The target is a NifU family protein from the Terrabacteria group. The site is a mostly helical surface where hydrophobic side chains lie among charged ones, with a loop along one edge.

Target sequence: MDTVNSTNETEKKFATSDDPETEKKIIEVINKLRPYLQRDGGDLEYVKFEDGVVYVHVLGACSGCMFISDDIKEGVELILVEEVPGVNEVIAI

The binder is a nanobody, which starts as: QLQLVESGGGLVQAGGSMRLSCAASRNISRYTVGWHRQAPGKQRELVAKIVLFLPDYADSVKGRFTISRDNTKNTVYLQMNSLKVEDTAVYYCAARLVRSEYYYWGQGTQVTVSS

Folding the sequences together gives this model.
């Protein structure tokens, strides 16, 4: 039902994600990481958290060259998994 | 088997500075490393930790203590500035892998801050 999907998207804006405390913690950790990434000309944008997976956009000078720094993606994953209970993986989209 | 050895403790006057070192027996780049302290009659408490490159601090030491990591030396440091008498404790280095519940502990080093 397309109406249900639209309602869910609208309610999503007024009601936080299925686990709003975890999402808040993810965003807090990402905000702590951004200065370190920005020092190297990159950045990170939170997209969503779903089924233990945090989805992010990798931004900055190499946003179209996500392959240049697999270590940054792996480092972000290690930090989020360690700092936020319930996070199992980070995917750059 | 990971071994941790703390050093750098001792006696210092209030307002002074001291740097602790935690030397690891192997590469610790993927370990979460933290400094904990235990004052007489109190429970051991986390003071600072570093996850990869990201530090975090207890409120009582923010702005005064700095944790840092040198992976080429397998060593983690705690720079303690503006020391107070209440910072007196045995300081322990602890390390664990991400997702592990098992901690490796050092033997501790005494820090005594005199007024």
């Amino acid at each position: 039902m397309d109406t249900v999907n639209s309602t869910n998207e609208t309610e999503k804006k007024f009601a936080t994600s299925d686990d709003p405390e975890t999402e808040k913690k993810i965003i807090e950790v990402i905000n702590k990481l951004r200065p370190y990434l920005q020092r190297d000309g990159g950045d990170l944008e939170y997209v969503k958290f779903e089924d233990g997976v945090v989805y992010v956009h990798v931004l900055g000078a190499c946003s179209g060259c996500m392959f240049i720094s697999d270590d940054i993606k792996e480092g972000v994953e290690l930090i989020l998994v360690e700092e936020v209970p319930g996070v199992n993986e980070v995917i750059a989209i | 088997q990971l071994q941790l050895v703390e050093s750098g403790g001792g006696l210092v006057q209030a307002g002074g500075s001291m740097r602790l070192s935690c030397a690891a027996s192997r590469n610790i780049s993927r370990y979460t490393v933290g400094w904990h302290r235990q004052a007489p009659g109190k429970q051991r408490e986390l003071v600072a930790k570093i996850v990869l490159f990201l530090p975090d601090y207890a409120d009582s030491v923010k702005g005064r203590f700095t944790i840092s990591r040198d992976n080429t030396k397998n060593t983690v440091y705690l720079q303690m500035n503006s020391l107070k008498v209440e910072d007196t404790a045995v300081y322990y280095c602890a390390a664990r892998l991400v997702r592990s519940e098992y901690y490796y502990w050092g033997q501790g080093t005494q820090v005594t801050v005199s007024s």

None of these nanobodies has been made or assayed, so every structure and outcome is computed rather than measured. Numbering runs sequentially along each chain, without an antibody scheme. Each variant is built on the template, the best design so far, and compared with it. All substitutions are in the nanobody's binding loops, CDR1 to CDR3.

What happens on changing threonine 32 to asparagine, valine 51 to histidine and arginine 99 to aspartate, one in each loop?

Result: The predicted effect is negative. In the template, Thr32 hydrogen bonds to target Glu82, Val51 rests against target Ile79 and Glu82, and Arg99 reaches the backbone of target Asn88. The variant cannot be placed reliably, and no single substitution can be blamed.

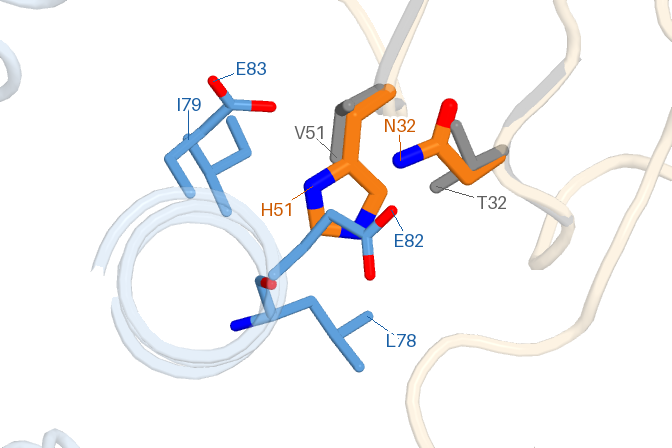
Valine 51 to histidine and threonine 32 to asparagine, overlaid on the template's pose, with old side chains gray, new ones orange, and target Leu78, Ile79, Glu82 and Glu83 blue. The close-ups each come from a single predicted structure, whose polar contacts are dashed; the discussion ignores those that don't recur across predictions.

What about threonine 32 to histidine alone, in CDR1?

Result: This variant is inferior by the score. Its position on the target is uncertain, but the histidine ring may be too bulky for the place threonine occupies beside target Glu82.

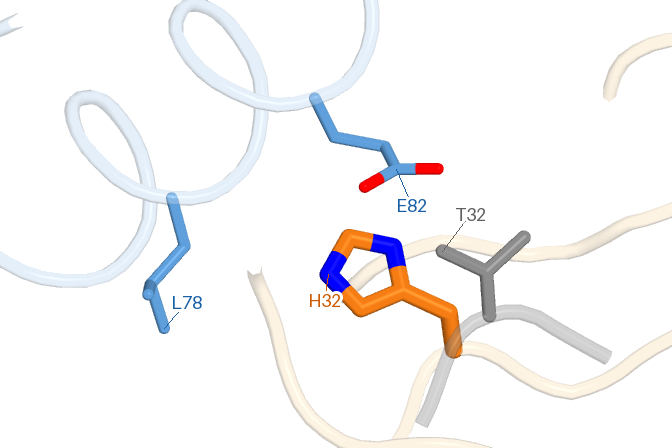
Threonine 32 to histidine, with target Leu78 and Glu82.

How does leucine 52 to alanine in CDR2 fare alongside valine 98 to serine and arginine 99 to isoleucine in CDR3?

Result: The predicted effect is positive, and this becomes the template. Ala52 keeps leucine's contacts with target Gly75 and Ile79, while binder Phe53 newly meets Gly75 and binder Pro55 meets target Tyr36. However, Ser98 only grazes the patch valine covered, Ile99 has no lasting contact, and binder Thr32 loses its hydrogen bond. Perhaps the smaller residue at 52 lets CDR2 settle closer, outweighing those losses, though its effect is not isolated.

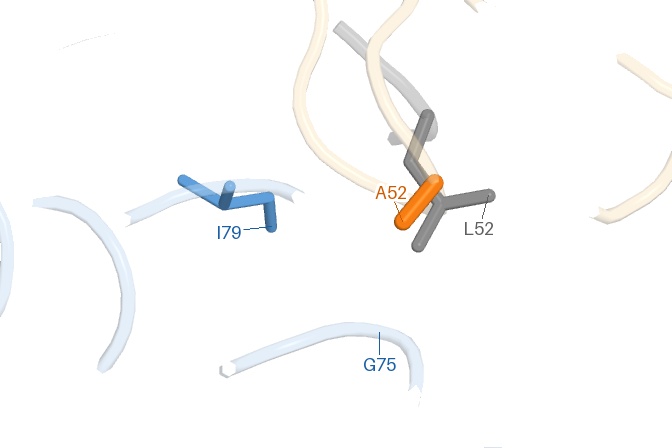
Leucine 52 to alanine, with target Gly75 and Ile79.

What follows from changing arginine 30 to histidine in CDR1?

Result: The variant is far inferior by the score. Arg30 lies against target Glu74 and forms a salt bridge with it. No dependable placement emerges for the variant, but histidine, shorter and mostly neutral, probably cannot sustain that pairing.

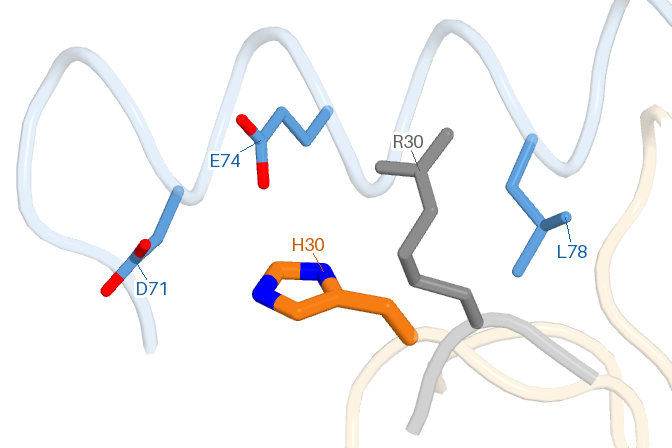
Arginine 30 to histidine, with target Asp71, Glu74 and Leu78.

What if the substitutions are serine 29 to leucine, phenylalanine 53 to valine and serine 98 to tryptophan?

Result: The predicted effect is strongly negative. Both serines only brush the target, whereas Phe53 in CDR2 nestles among target Leu33, Tyr36, Leu37, Gly75, Val76 and Ile79. Valine could leave that hydrophobic hollow underfilled, although the variant's contacts are unresolved and either enlarged side chain might also interfere.

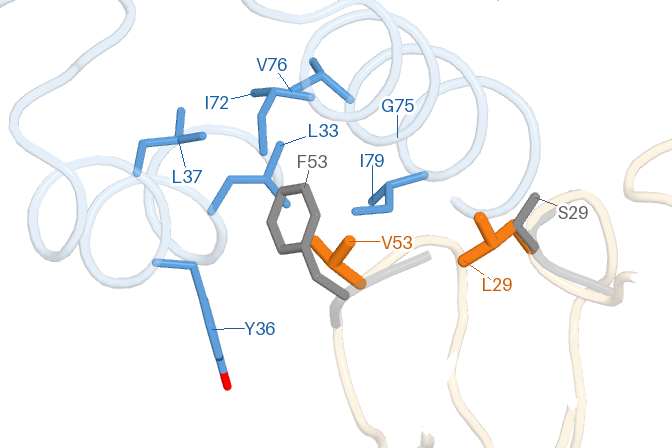
Phenylalanine 53 to valine and serine 29 to leucine, overlaid on the template's pose, with target residues including Leu33, Tyr36 and Ile79.

How do serine 29 to proline, valine 51 to isoleucine and phenylalanine 53 to glutamine work together?

Result: By the score, they are far inferior to the template. With no trustworthy model of the complex, the cause is open. Glutamine would bring a polar amide into the greasy surroundings of binder Phe53, and proline could reshape CDR1.

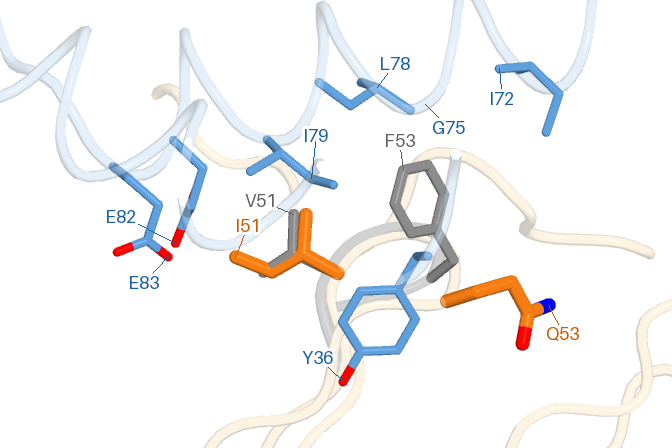
Phenylalanine 53 to glutamine and valine 51 to isoleucine, overlaid on the template's pose near target Tyr36, Ile79 and Glu82.

And serine 29 to asparagine, phenylalanine 53 to tyrosine and serine 98 to threonine?

Result: A large negative effect is predicted. Tyrosine keeps the ring that sits against target Leu33 and Ile79 but adds a hydroxyl, which may be costly to bury. That is tentative, given the accompanying substitutions and an unsettled binding position.

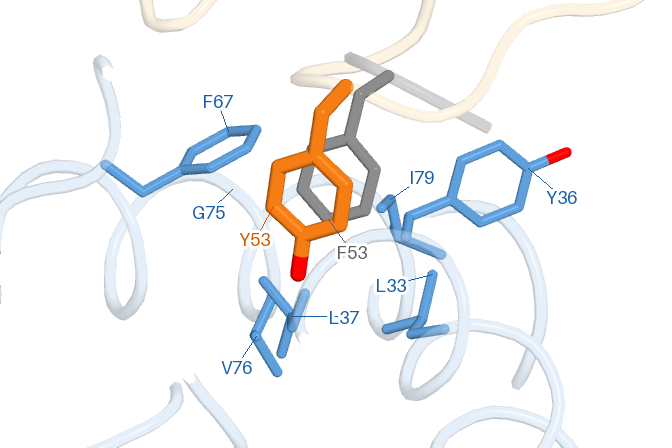
Phenylalanine 53 to tyrosine, near target Leu33, Tyr36 and Ile79.

What comes of arginine 30 to tyrosine, valine 51 to aspartate and arginine 96 to leucine?

Result: The combination is far inferior by the score. The template's Arg30 and Arg96 form salt bridges with target Glu74 and Glu82, respectively. The new contacts are unknown, but removing both positive charges and adding a negative one plausibly suits this acidic helix poorly.

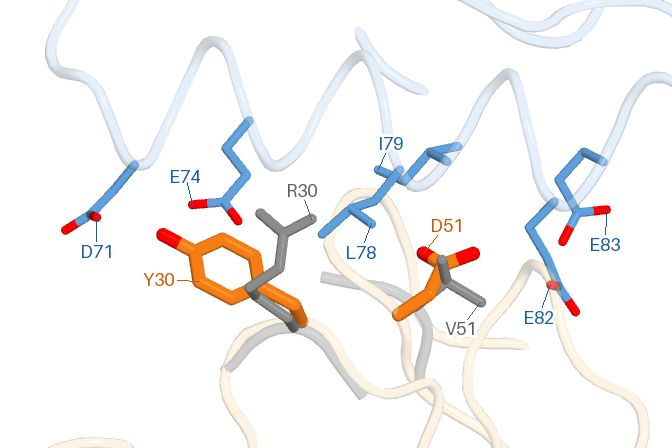
Arginine 30 to tyrosine and valine 51 to aspartate, overlaid on the template's pose near target Glu74, Ile79 and Glu82.

Where do arginine 30 to serine, phenylalanine 53 to tyrosine and arginine 96 to lysine lead?

Result: The predicted effect is sharply negative. Lysine preserves the charge facing target Glu82, but serine cannot replace the salt bridge to target Glu74, and tyrosine again adds a hydroxyl to the central ring. The modelled complex is too uncertain to separate these effects.

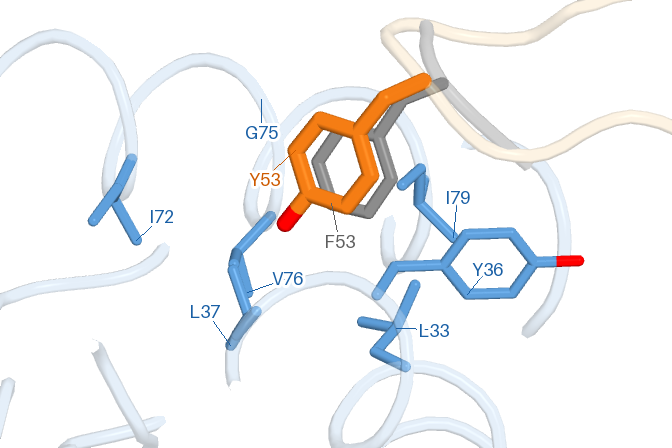
Phenylalanine 53 to tyrosine, near target Tyr36, Leu37 and Val76.

What does alanine 52 to arginine do on its own?

Result: It makes the design far inferior by the score. Ala52 sits against target Gly75 and Ile79, where glycine's lack of a side chain allows a close approach to the helix. A long, charged arginine probably obstructs that approach, though its actual placement is unclear.

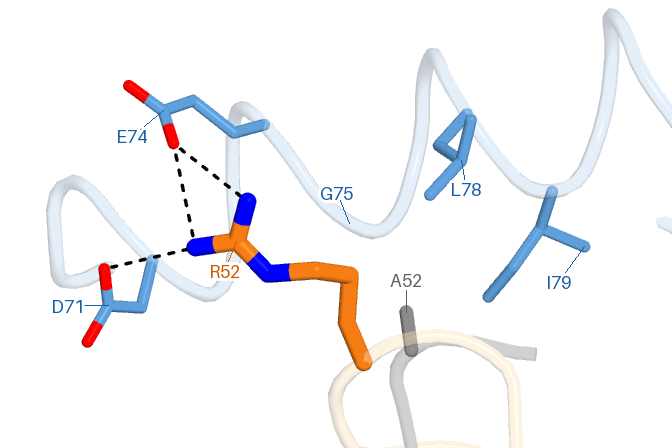
Alanine 52 to arginine, near target Glu74, Gly75 and Ile79.

How does the design respond to valine 51 to phenylalanine, alanine 52 to glutamate and phenylalanine 53 to isoleucine, all in CDR2?

Result: The predicted effect is heavily negative. These neighbours all touch target Ile79 in the template, and the variant finds no convincing fit. Rearranged bulk may spoil the packing, and glutamate may be repelled by the acidic helix.

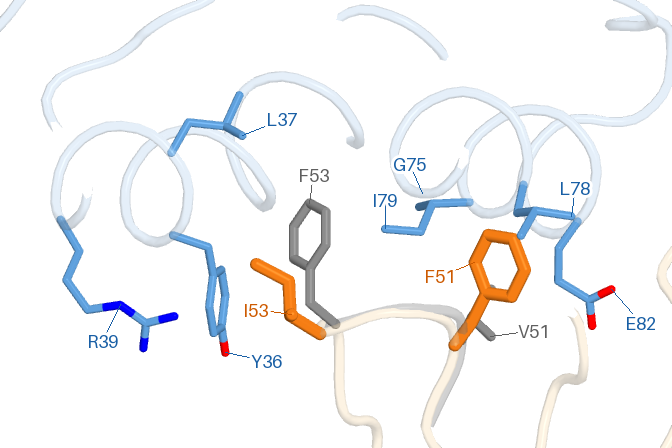
Phenylalanine 53 to isoleucine and valine 51 to phenylalanine, overlaid on the template's pose near target Tyr36, Ile79 and Glu82.

What about arginine 30 to isoleucine, proline 55 to threonine and serine 98 to arginine?

Result: This set is markedly inferior by the score. It gives up the charge paired with target Glu74 and the proline resting on target Tyr36. An arginine near target Glu82 evidently does not compensate, and where it would lie is unresolved.

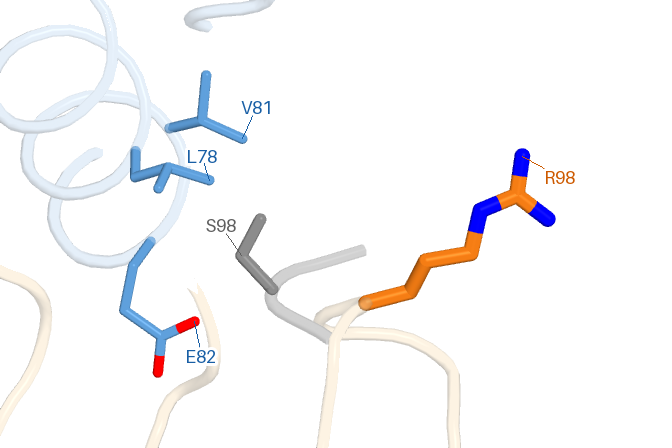
Serine 98 to arginine, overlaid on the template's pose, with target Leu78, Val81 and Glu82.

What is the effect of phenylalanine 53 to isoleucine by itself?

Result: The prediction is strongly negative. Isoleucine is hydrophobic too, yet the nanobody no longer has a well-defined position. Shape therefore seems to matter: a branched chain probably cannot fill the space between target Leu33, Tyr36 and Ile79 as the flat ring does.

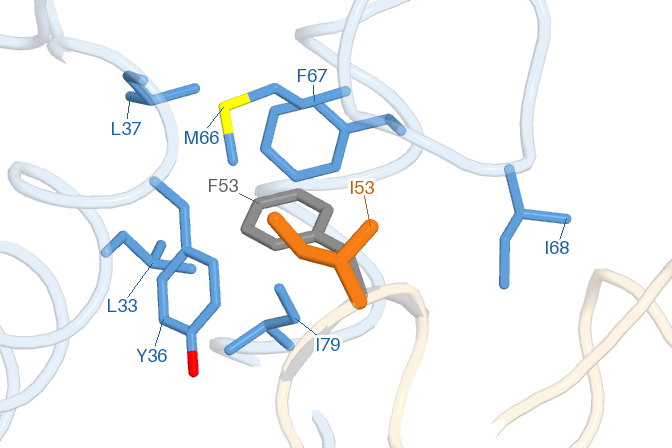
Phenylalanine 53 to isoleucine, near target Leu33, Tyr36 and Ile79.

How do serine 29 to glycine, phenylalanine 53 to tyrosine and leucine 54 to tyrosine compare with the template?

Result: They are far inferior by the score. Binder Leu54 shares target Leu33, Tyr36 and Ile79 with its neighbour Phe53, so adjacent tyrosines might crowd this patch, while glycine could loosen CDR1. No reliable structure confirms either idea.

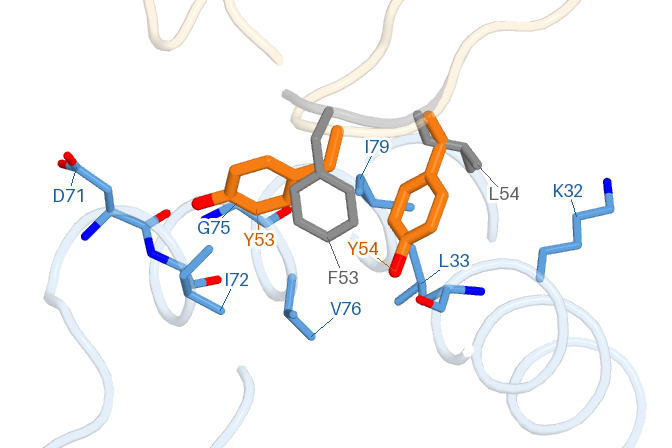
Phenylalanine 53 to tyrosine and leucine 54 to tyrosine, overlaid on the template's pose near target Lys32, Leu33 and Ile79.

What happens with valine 51 to isoleucine, proline 55 to isoleucine and arginine 96 to serine?

Result: The predicted effect is negative, and large. Serine cannot keep the salt bridge to target Glu82, and replacing the proline beside target Tyr36 may relax the shape of CDR2. Both remain inferences, since the variant's contacts cannot be established.

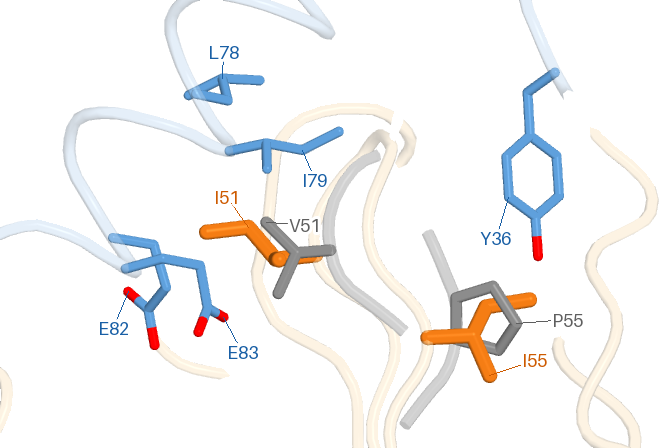
Valine 51 to isoleucine and proline 55 to isoleucine, overlaid on the template's pose near target Tyr36, Ile79 and Glu82.

What comes of threonine 32 to valine, arginine 96 to lysine and serine 98 to valine?

Result: The variant is superior by the score and becomes the template. Val32 rests against target Glu82, which threonine was only skimming, and Lys96 retains the salt bridge to it. Val98, as in the starting sequence, covers target Leu78, Val81 and Glu82 more fully than serine. Binder Leu54 loses touch with target Leu33. Better nonpolar packing is a likely explanation, but no substitution can be credited alone.

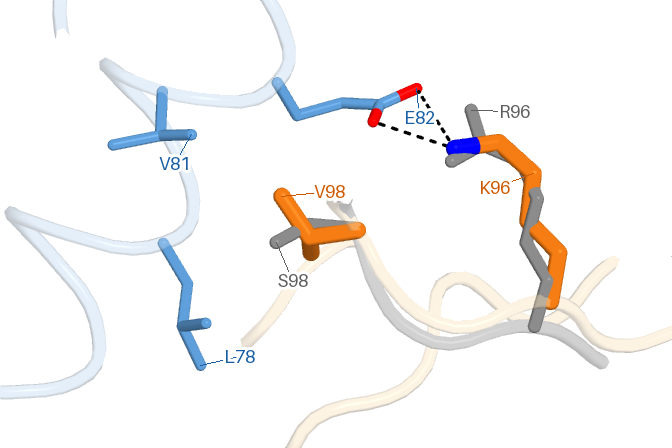
Serine 98 to valine and arginine 96 to lysine, with target Leu78, Val81 and Glu82.

How does isoleucine 99 to arginine, the starting residue at this CDR3 position, fare?

Result: The predicted effect is positive, and the substitution is carried forward. Where isoleucine had no consistent partner, Arg99 lies along target Val81 and hydrogen bonds to target Asn88 and the backbones of Val81 and Val87. Its own backbone bonds to target Glu82, and binder Arg30 gains contact with target Leu78. Arginine's reach and hydrogen bond donors seem well suited to the exposed backbone where the helix ends.

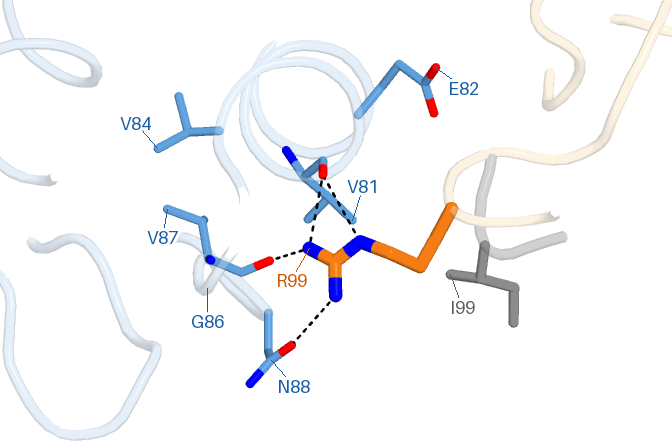
Isoleucine 99 to arginine, near target Val81, Glu82, Val87 and Asn88.

What does serine 29 to valine do in CDR1?

Result: The predicted effect is about neutral, so the template keeps serine. Ser29 scarcely reaches target Leu78, and valine only brushes Leu78 and Glu74, suggesting a position at the rim of the interface.

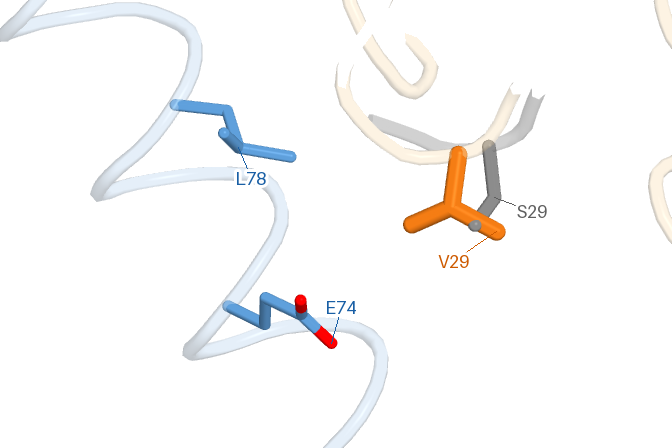
Serine 29 to valine, with target Glu74 and Leu78.

The best design overall is far superior to the start by the score. Its net substitutions are threonine 32 to valine, leucine 52 to alanine and arginine 96 to lysine.

Final sequence: QLQLVESGGGLVQAGGSMRLSCAASRNISRYVVGWHRQAPGKQRELVAKIVAFLPDYADSVKGRFTISRDNTKNTVYLQMNSLKVEDTAVYYCAAKLVRSEYYYWGQGTQVTVSS

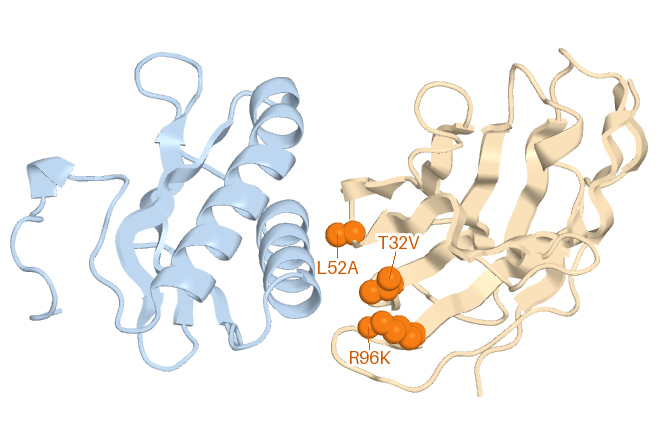
The final complex, with the target pale blue, the nanobody pale orange and the side chains that differ from the start as orange spheres.

Against this target, the predictions favor a closely fitted hydrophobic CDR2. Binder Phe53 sits among target Leu33, Tyr36, Gly75, Val76 and Ile79, with a small Ala52 facing Gly75. Binder Val51, Leu54 and Pro55 extend that patch, and compact valines at 32 and 98 cover the helix around target Glu82.

Around this core, they favor positive side chains. Binder Arg30, Lys49 and Lys96 pair with target Glu74, Glu83 and Glu82, respectively, although no variant probes Lys49. Binder Arg99 adds hydrogen bonds where the helix gives way to a loop.

The clearest things to avoid, each unfavorable by itself in the predictions, are histidine at binder position 30 or 32, arginine at 52 and isoleucine at 53. More broadly, every variant that replaces Arg30 or Phe53 is predicted to fare far worse, even those with a substitute as similar as tyrosine at 53, though most carry other substitutions too.